# Side-chain substitutions in a minibinder against an ascorbate-specific EIIA component

The target is the EIIA component of the ascorbate-specific phosphotransferase system (PTS) from Mycoplasmoidales. Its site spans helices and loops, where nonpolar side chains lie among tyrosines, histidines and other polar residues.

Target sequence: MTSNDLIAFHKGNISWQESIRLAVSLLVKNNIAESGLADEIIKSTLKYGPYYVIAEKVALAHTAVCEYNKKPGMSLVIFENAIKFSENQKHEVNLLFCMSAIDSDSHMGILQKFANTLSQKDIVSKILNESDKTKIYEIFKGLI

Starting minibinder, 79 residues: MSILLLRVLASEMYANIQEGDLKQAKRAFSEARKAGYTSEEIRRFFIQFPFENGPDEDDVKRLERMFDKVDFEAEREQQ

Backbone model:
């Protein structure tokens, strides 16, 4: 069984709340998180703003470690139509990652590996132009 | 040094300070220090670029208060 179930392509328009639910659903299907994680991320976003939009077109949806995190892991949903996390154009997202971590060490380890992977030259455009999930999965090997 | 790592770590500091988990906020700060950012660079980035187009003047004051309440320097002696 491959981990291709943690990467999905989405066409059409969708609210940022539903985009979070979709990304979390991939983690739930794989027993990495429970569905309540989506509600926690949405509540945090409404309270503090979309603080996890970390680069142009890229968000890493997560919150503090909570009871809904079951295993370390990450999902990715790739949106053809950008998700608007606010009226600010810089909060428009095509690559929505969602993270689950069970403790401080795994939490920080995932964040560091994520940042290193996405720091590669032209990586965002490379992913957006790729239709083969297997190739995308190889970019994130050990992370997704 | 990757600006993306600093942004991820600043996002961690923001969220954890807001939730009152100062140990996790200090850990994110320590990781930014290990990556080569000075305390001043981390503070400036935290205040000026937390969510893209920057906060307004009231948000700047709030973010300064949030950052300055935490004694990040005390964790320097930890492994």
């Amino acid at each position: 069984m491959t981990s291709n179930d943690l990467i999905a392509f989405h066409k059409g328009n969708i609210s940022w709340q539903e985009s979070i639910r979709l990304a979390v659903s991939l983690l739930v299907k794989n027993n990495i998180a429970e569905s309540g994680l989506a509600d926690e991320i949405i509540k945090s976003t409404l309270k503090y703003g979309p603080y996890y939009v970390i680069a142009e077109k890229v968000a890493l949806a997560h919150t503090a470690v909570c009871e809904y995190n079951k295993k370390p892991g990450m999902s990715l949903v790739i949106f053809e139509n950008a998700i608007k996390f606010s009226e600010n154009q810089k909060h428009e997202v095509n690559l929505l990652f969602c993270m689950s971590a069970i403790d401080s060490d795994s939490h920080m380890g995932i964040l560091q590996k994520f940042a290193n992977t996405l720091s590669q030259k032209d990586i965002v455009s490379k992913i957006l132009n790729e239709s083969d999930k297997t190739k995308i999965y190889e970019i994130f090997k050990g992370l997704i | 040094m990757s600006i993306l790592l600093l942004r991820v770590l600043a996002s961690e500091m923001y969220a954890n300070i807001q939730e009152g988990d100062l140990k996790q906020a200090k850990r994110a700060f320590s990781e930014a220090r290990k990556a080569g950012y000075t305390s001043e660079e981390i503070r400036r980035f935290f205040i000026q670029f937390p969510f893209e187009n920057g906060p307004d003047e009231d948000d700047v004051k709030r973010l300064e208060r949030m950052f300055d309440k935490v004694d990040f320097e005390a964790e320097r002696e930890q492994q």

The binder's first helix runs from target A115 and I54 past H62 toward Y48, while its second meets target S104, D105 and M108. All structures and outcomes here come from computational prediction, and none has been confirmed by experiment. Each design is compared with its parent, the best design up to that point.

## The loop at position 52 and the first helix

E52L replaces a binder loop glutamate that rests against target K90 and H91. The design is level with the parent by the score and is not kept. The leucine only grazes target Y48, which suggests that the glutamate's contacts contribute little.

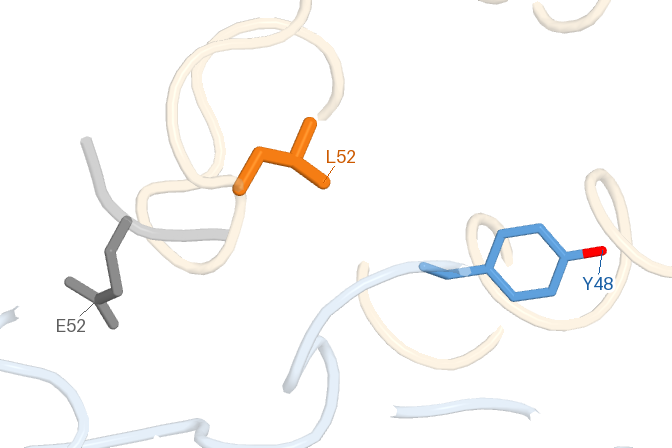
E52L near target Y48, with the old binder overlaid on the new pose, the old side chain gray, the new one orange and target residues blue. Only one of the repeated predictions is pictured each time, with dashes for its possible hydrogen bonds; the text follows the consensus of the predictions, so the two can differ.

R7W replaces a first-helix arginine that lies against target I54 and hydrogen-bonds to its backbone. The substitution is computed to be unfavorable, and R7 stays. No reliable pose emerges, so the cause is uncertain, though a rigid indole may be unable to reproduce arginine's backbone bond.

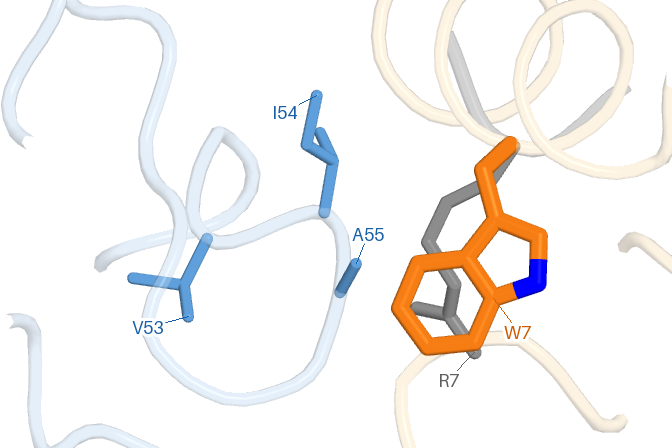
R7W beside target V53, I54 and A55.

E52D shortens the loop glutamate next to target K90 and H91. This design is superior by the score and becomes the parent. The aspartate hydrogen-bonds to target N88, while binder F49 gains contact with target Y51 and binder V8 loses target I54. The shorter acid may seat the loop more comfortably.

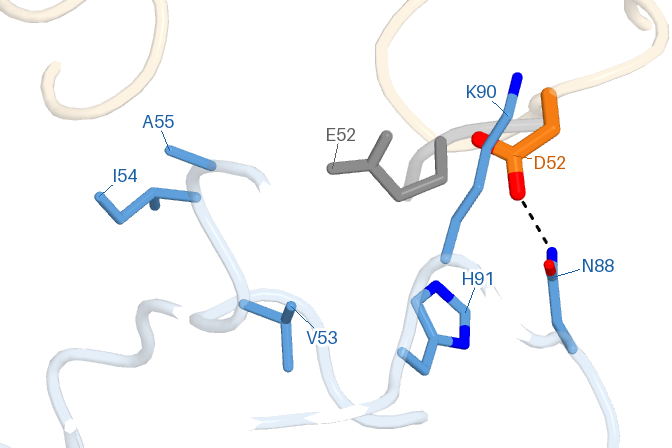
E52D with target V53, I54, A55, N88, K90 and H91.

L9V and Y14W together alter first-helix residues that touch target M108 and Y51, respectively. The pair is far inferior by the score and is discarded. The binder cannot be placed with confidence. Valine may fall short or tryptophan may crowd the site, but the effects cannot be separated.

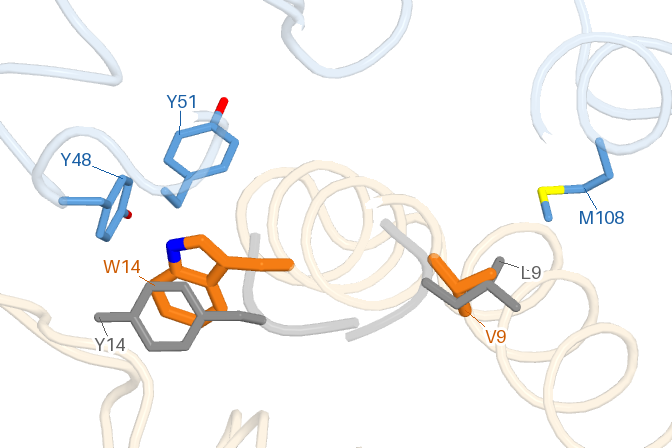
L9V and Y14W with target Y48, Y51 and M108.

E12T and D52S remove two binder acids: E12 hydrogen-bonds to target H62 and H107, and D52 to target N88. The combination is computed to be unfavorable, so both acids remain. T12 bonds to H62 but merely touches H107, and S52 bonds to N88 through its own backbone. Losing a histidine bond is a plausible cost, although the loop change may share responsibility.

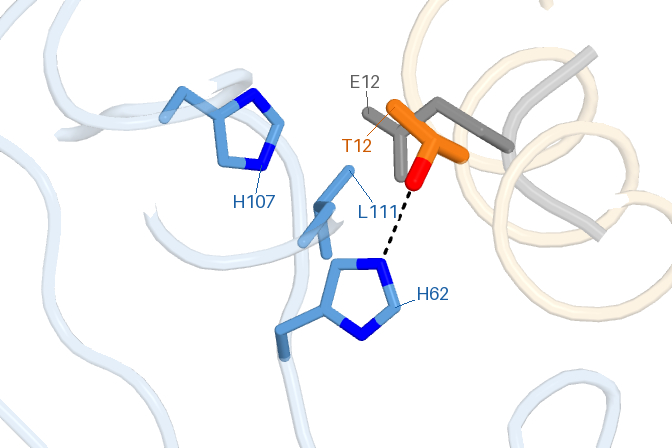
E12T with target H62, H107 and L111.

## The face around target M108 and its neighbors

E31D shortens a second-helix glutamate that contacts target M108 and hydrogen-bonds to target Q112. The design is inferior by the score and is dropped. D31 retains M108 but not Q112, and the pose shifts, rearranging the nonpolar contacts of the first helix. Aspartate's shorter reach may disturb how the binder sits.

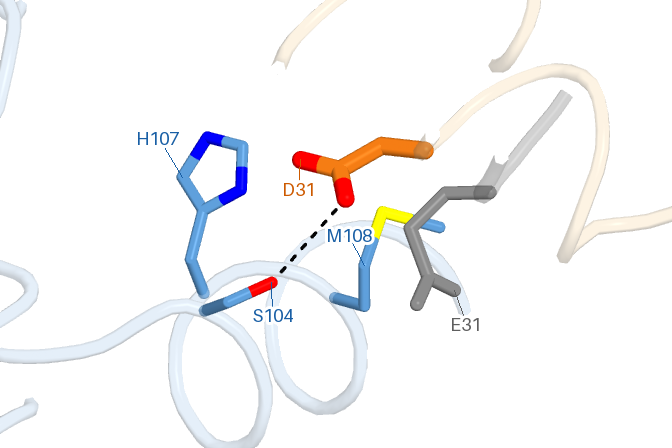
E31D near target S104, H107 and M108, with the old binder overlaid on the new pose.

R27E reverses the charge of a binder arginine that hydrogen-bonds to target S104 and forms a salt bridge with D105, while E31L replaces the partner of target M108 and Q112. Together they are computed to be unfavorable, and neither is kept. E27 now touches M108 and L31 touches Q112, without the former polar bonds. Placing an acid near D105 probably adds to the cost, but this design does not isolate it.

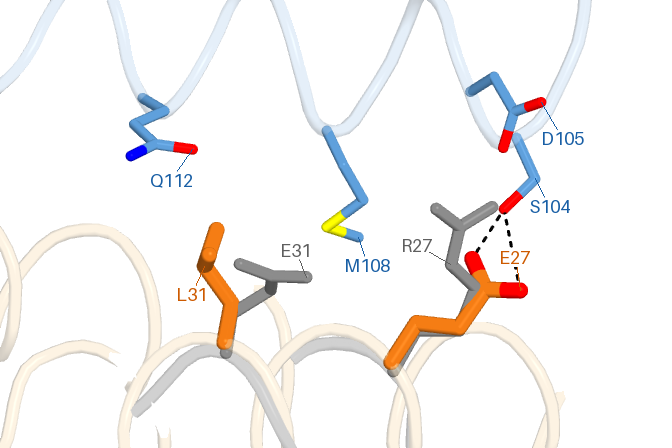
R27E and E31L with target S104, D105, M108 and Q112.

S11A removes a first-helix hydroxyl that bonds to the backbone of target Y51. The score is essentially unchanged, and the parent stands. Alanine lies against Y51 instead, so the hydrogen bond appears dispensable.

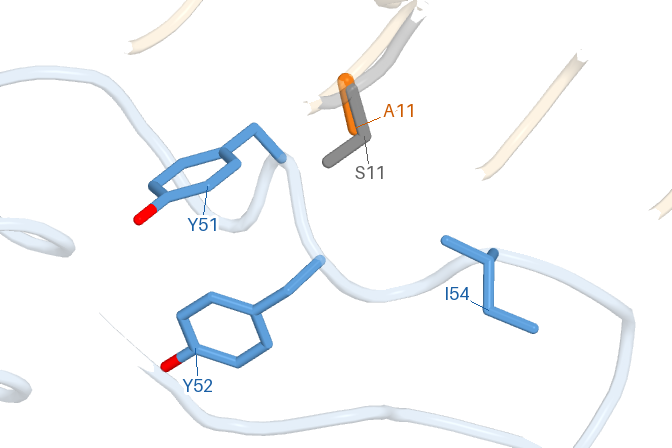
S11A beside target Y51, Y52 and I54.

R27V changes only the binder arginine that engages target S104 and D105. By the score it is inferior, and R27 is retained. Valine scarcely reaches target S104 and M108, the salt bridge disappears, and binder F49 leaves target Y51. Both replacements of R27 are consistent with a preference for a long, positive side chain.

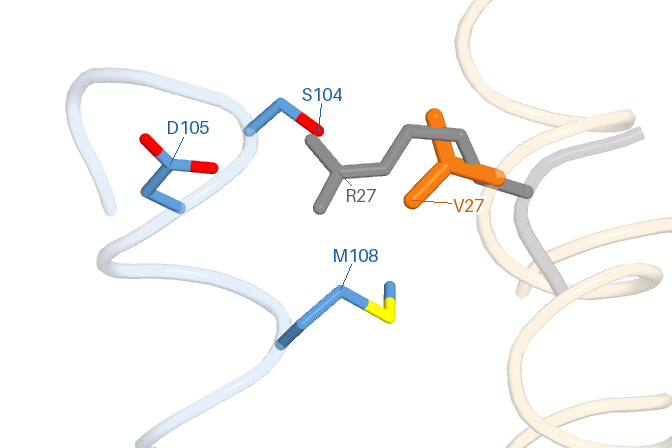
R27V with target S104, D105 and M108.

## The first helix along the target's histidines and tyrosines

V8I enlarges a binder valine touching target L111 and F114, and E12D shortens the acid bonded to target H62 and H107. The pair is computed to be neutral and is not carried forward. I8 adds contacts with target I54 and A115, and D12 preserves both histidine bonds. Any gain may be offset as binder E19 approaches the like-charged target E40 and binder L4 loses A115.

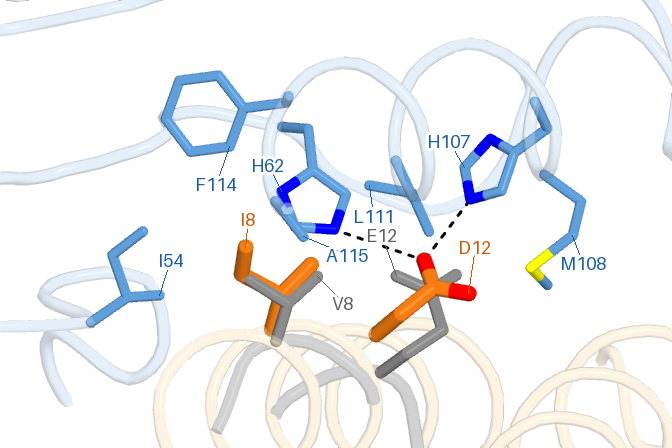
V8I and E12D with target I54, H62, H107, M108, L111, F114 and A115.

A15V adds bulk to a binder alanine facing target Y51. The substitution is computed to be favorable and passes into the parent. Valine touches the same tyrosine, while binder L9 loses target M108. With no new partner to explain the gain, fuller coverage of the aromatic ring is only a possibility.

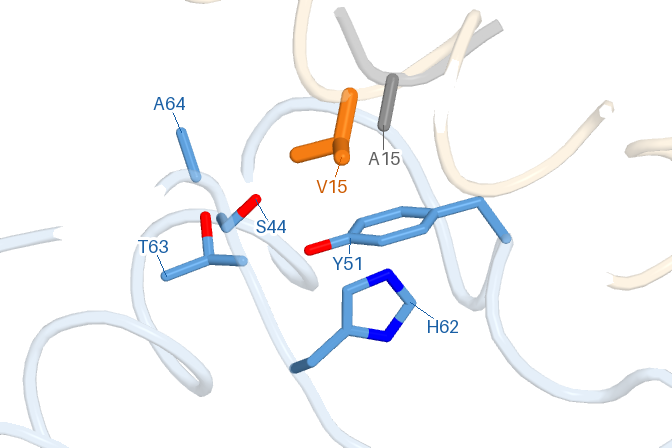
A15V among target S44, Y51, H62, T63 and A64.

Q18D puts an acid in place of the binder glutamine lying against target Y48. The design is far inferior by the score, and Q18 stays. The contacts do not explain this, since D18 adds a salt bridge with target K47 and a hydrogen bond to Y48. Aspartate's low helix propensity, or the cost of shielding its charge from water, may outweigh those bonds.

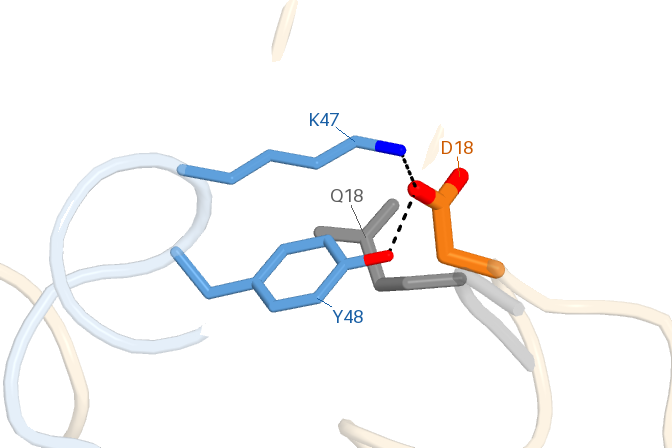
Q18D with target K47 and Y48.

L4F introduces a ring where a binder leucine meets target I54, A115 and L118. The result is comparable to the parent, which keeps L4. Phenylalanine holds I54 and L118 and trades A115 for target A55, apparently an even exchange of nonpolar surface.

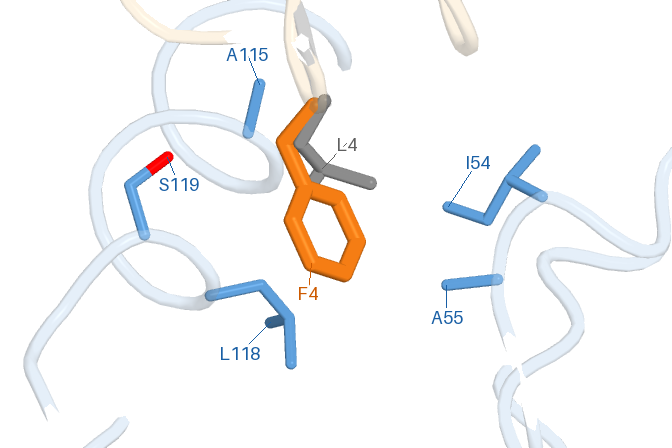
L4F with target I54, A55, A115, L118 and S119.

Y14F removes the hydroxyl from a binder tyrosine that, in this parent, touches target Y48 and Y51 and bonds to the Y48 backbone. It is computed to be neutral and is not adopted. Phenylalanine keeps both aromatic neighbors, suggesting that the ring matters more than the hydrogen bond.

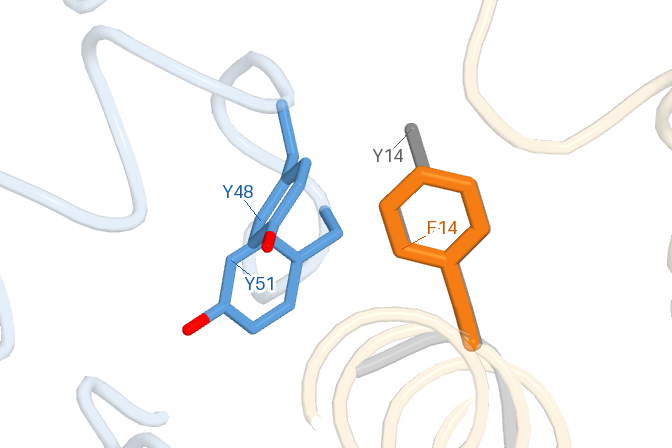
Y14F beside target Y48 and Y51.

## Polar positions around the interface

E31H replaces the binder glutamate that meets target M108 and bonds to Q112. The design is about equal by the score, so E31 remains. Histidine keeps only the M108 contact. Because aspartate also loses the Q112 bond, its penalty more likely reflects side-chain shape or the shifted pose than that bond alone.

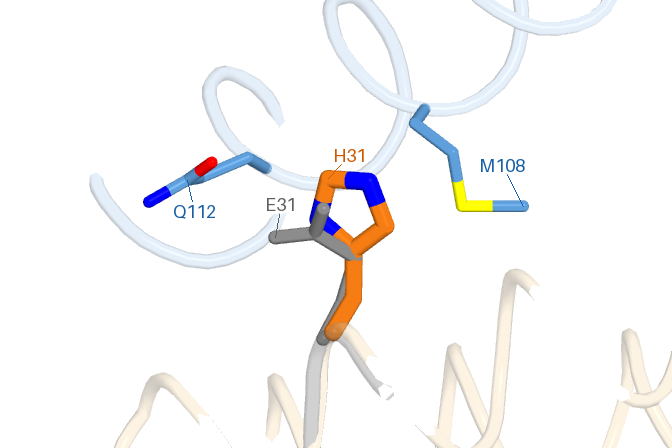
E31H with target M108 and Q112.

S2N lengthens a residue in the binder's N-terminal loop that hydrogen-bonds to target S119. The design is superior by the score and becomes the parent. Asparagine bonds to target N116 instead, and its amide may offer better geometry against this target helix.

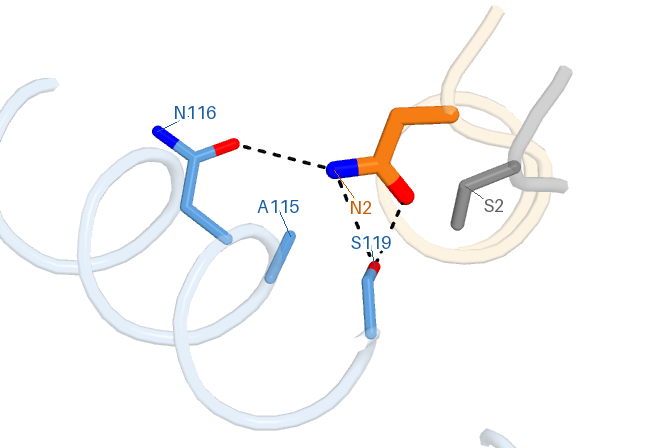
S2N with target A115, N116 and S119.

S11G removes a binder side chain that now rests on target Y51, and N53M replaces a binder loop residue with no consistent target contact. The pair is computed to be favorable, and both are kept. G11 makes only glancing contact with Y51, as does M53 with target N88. These contacts leave the gain unexplained, and neither substitution can be credited alone.

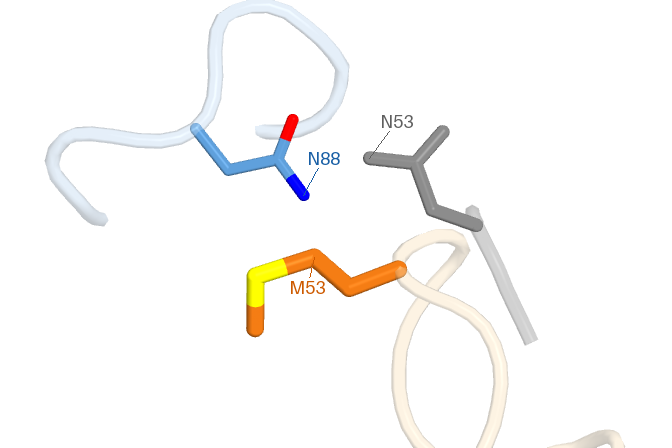
N53M near target N88, with the old binder overlaid on the new pose.

## The whole interface

The best design carries S2N, S11G, A15V, E52D and N53M. It is far superior to the starting design by the score, and its interface is predicted with confidence.

Final sequence: MNILLLRVLAGEMYVNIQEGDLKQAKRAFSEARKAGYTSEEIRRFFIQFPFDMGPDEDDVKRLERMFDKVDFEAEREQQ

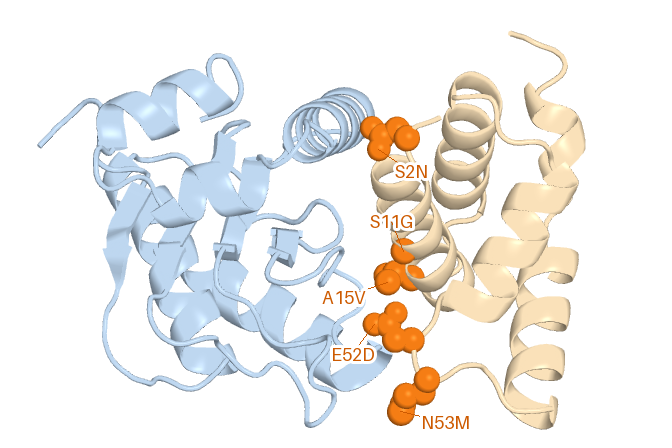
The final complex, with the target pale blue, the binder pale orange and side chains that differ from the start as orange spheres.

The predictions favor a first helix with a nonpolar face, in which binder L4, L5, V8 and L9 cover target I54, M108, L111, A115 and L118. At the target's Y48 and Y51, they favor tyrosine or phenylalanine at binder position 14, valine over alanine at 15, and glutamine over aspartate at 18. Binder E19 and F49 also contact this region in the final model.

The favored polar anchors on the binder are R7 against the target backbone around V53 and I54, an acid at 12 reaching both target H62 and H107, and R27 beside target S104 and D105. In the binder's loops, asparagine is preferred at 2 and aspartate at 52, although D52 ends up against target K90 without its earlier N88 bond. Small residues suit binder position 11, and either glutamate or histidine suits 31.

The predictions argue against tryptophan at binder position 7, valine at 27, and aspartate at 31 or especially 18, despite the extra bonds it makes there. They also disfavor L9V with Y14W, E12T with D52S, and R27E with E31L, each judged only as a pair.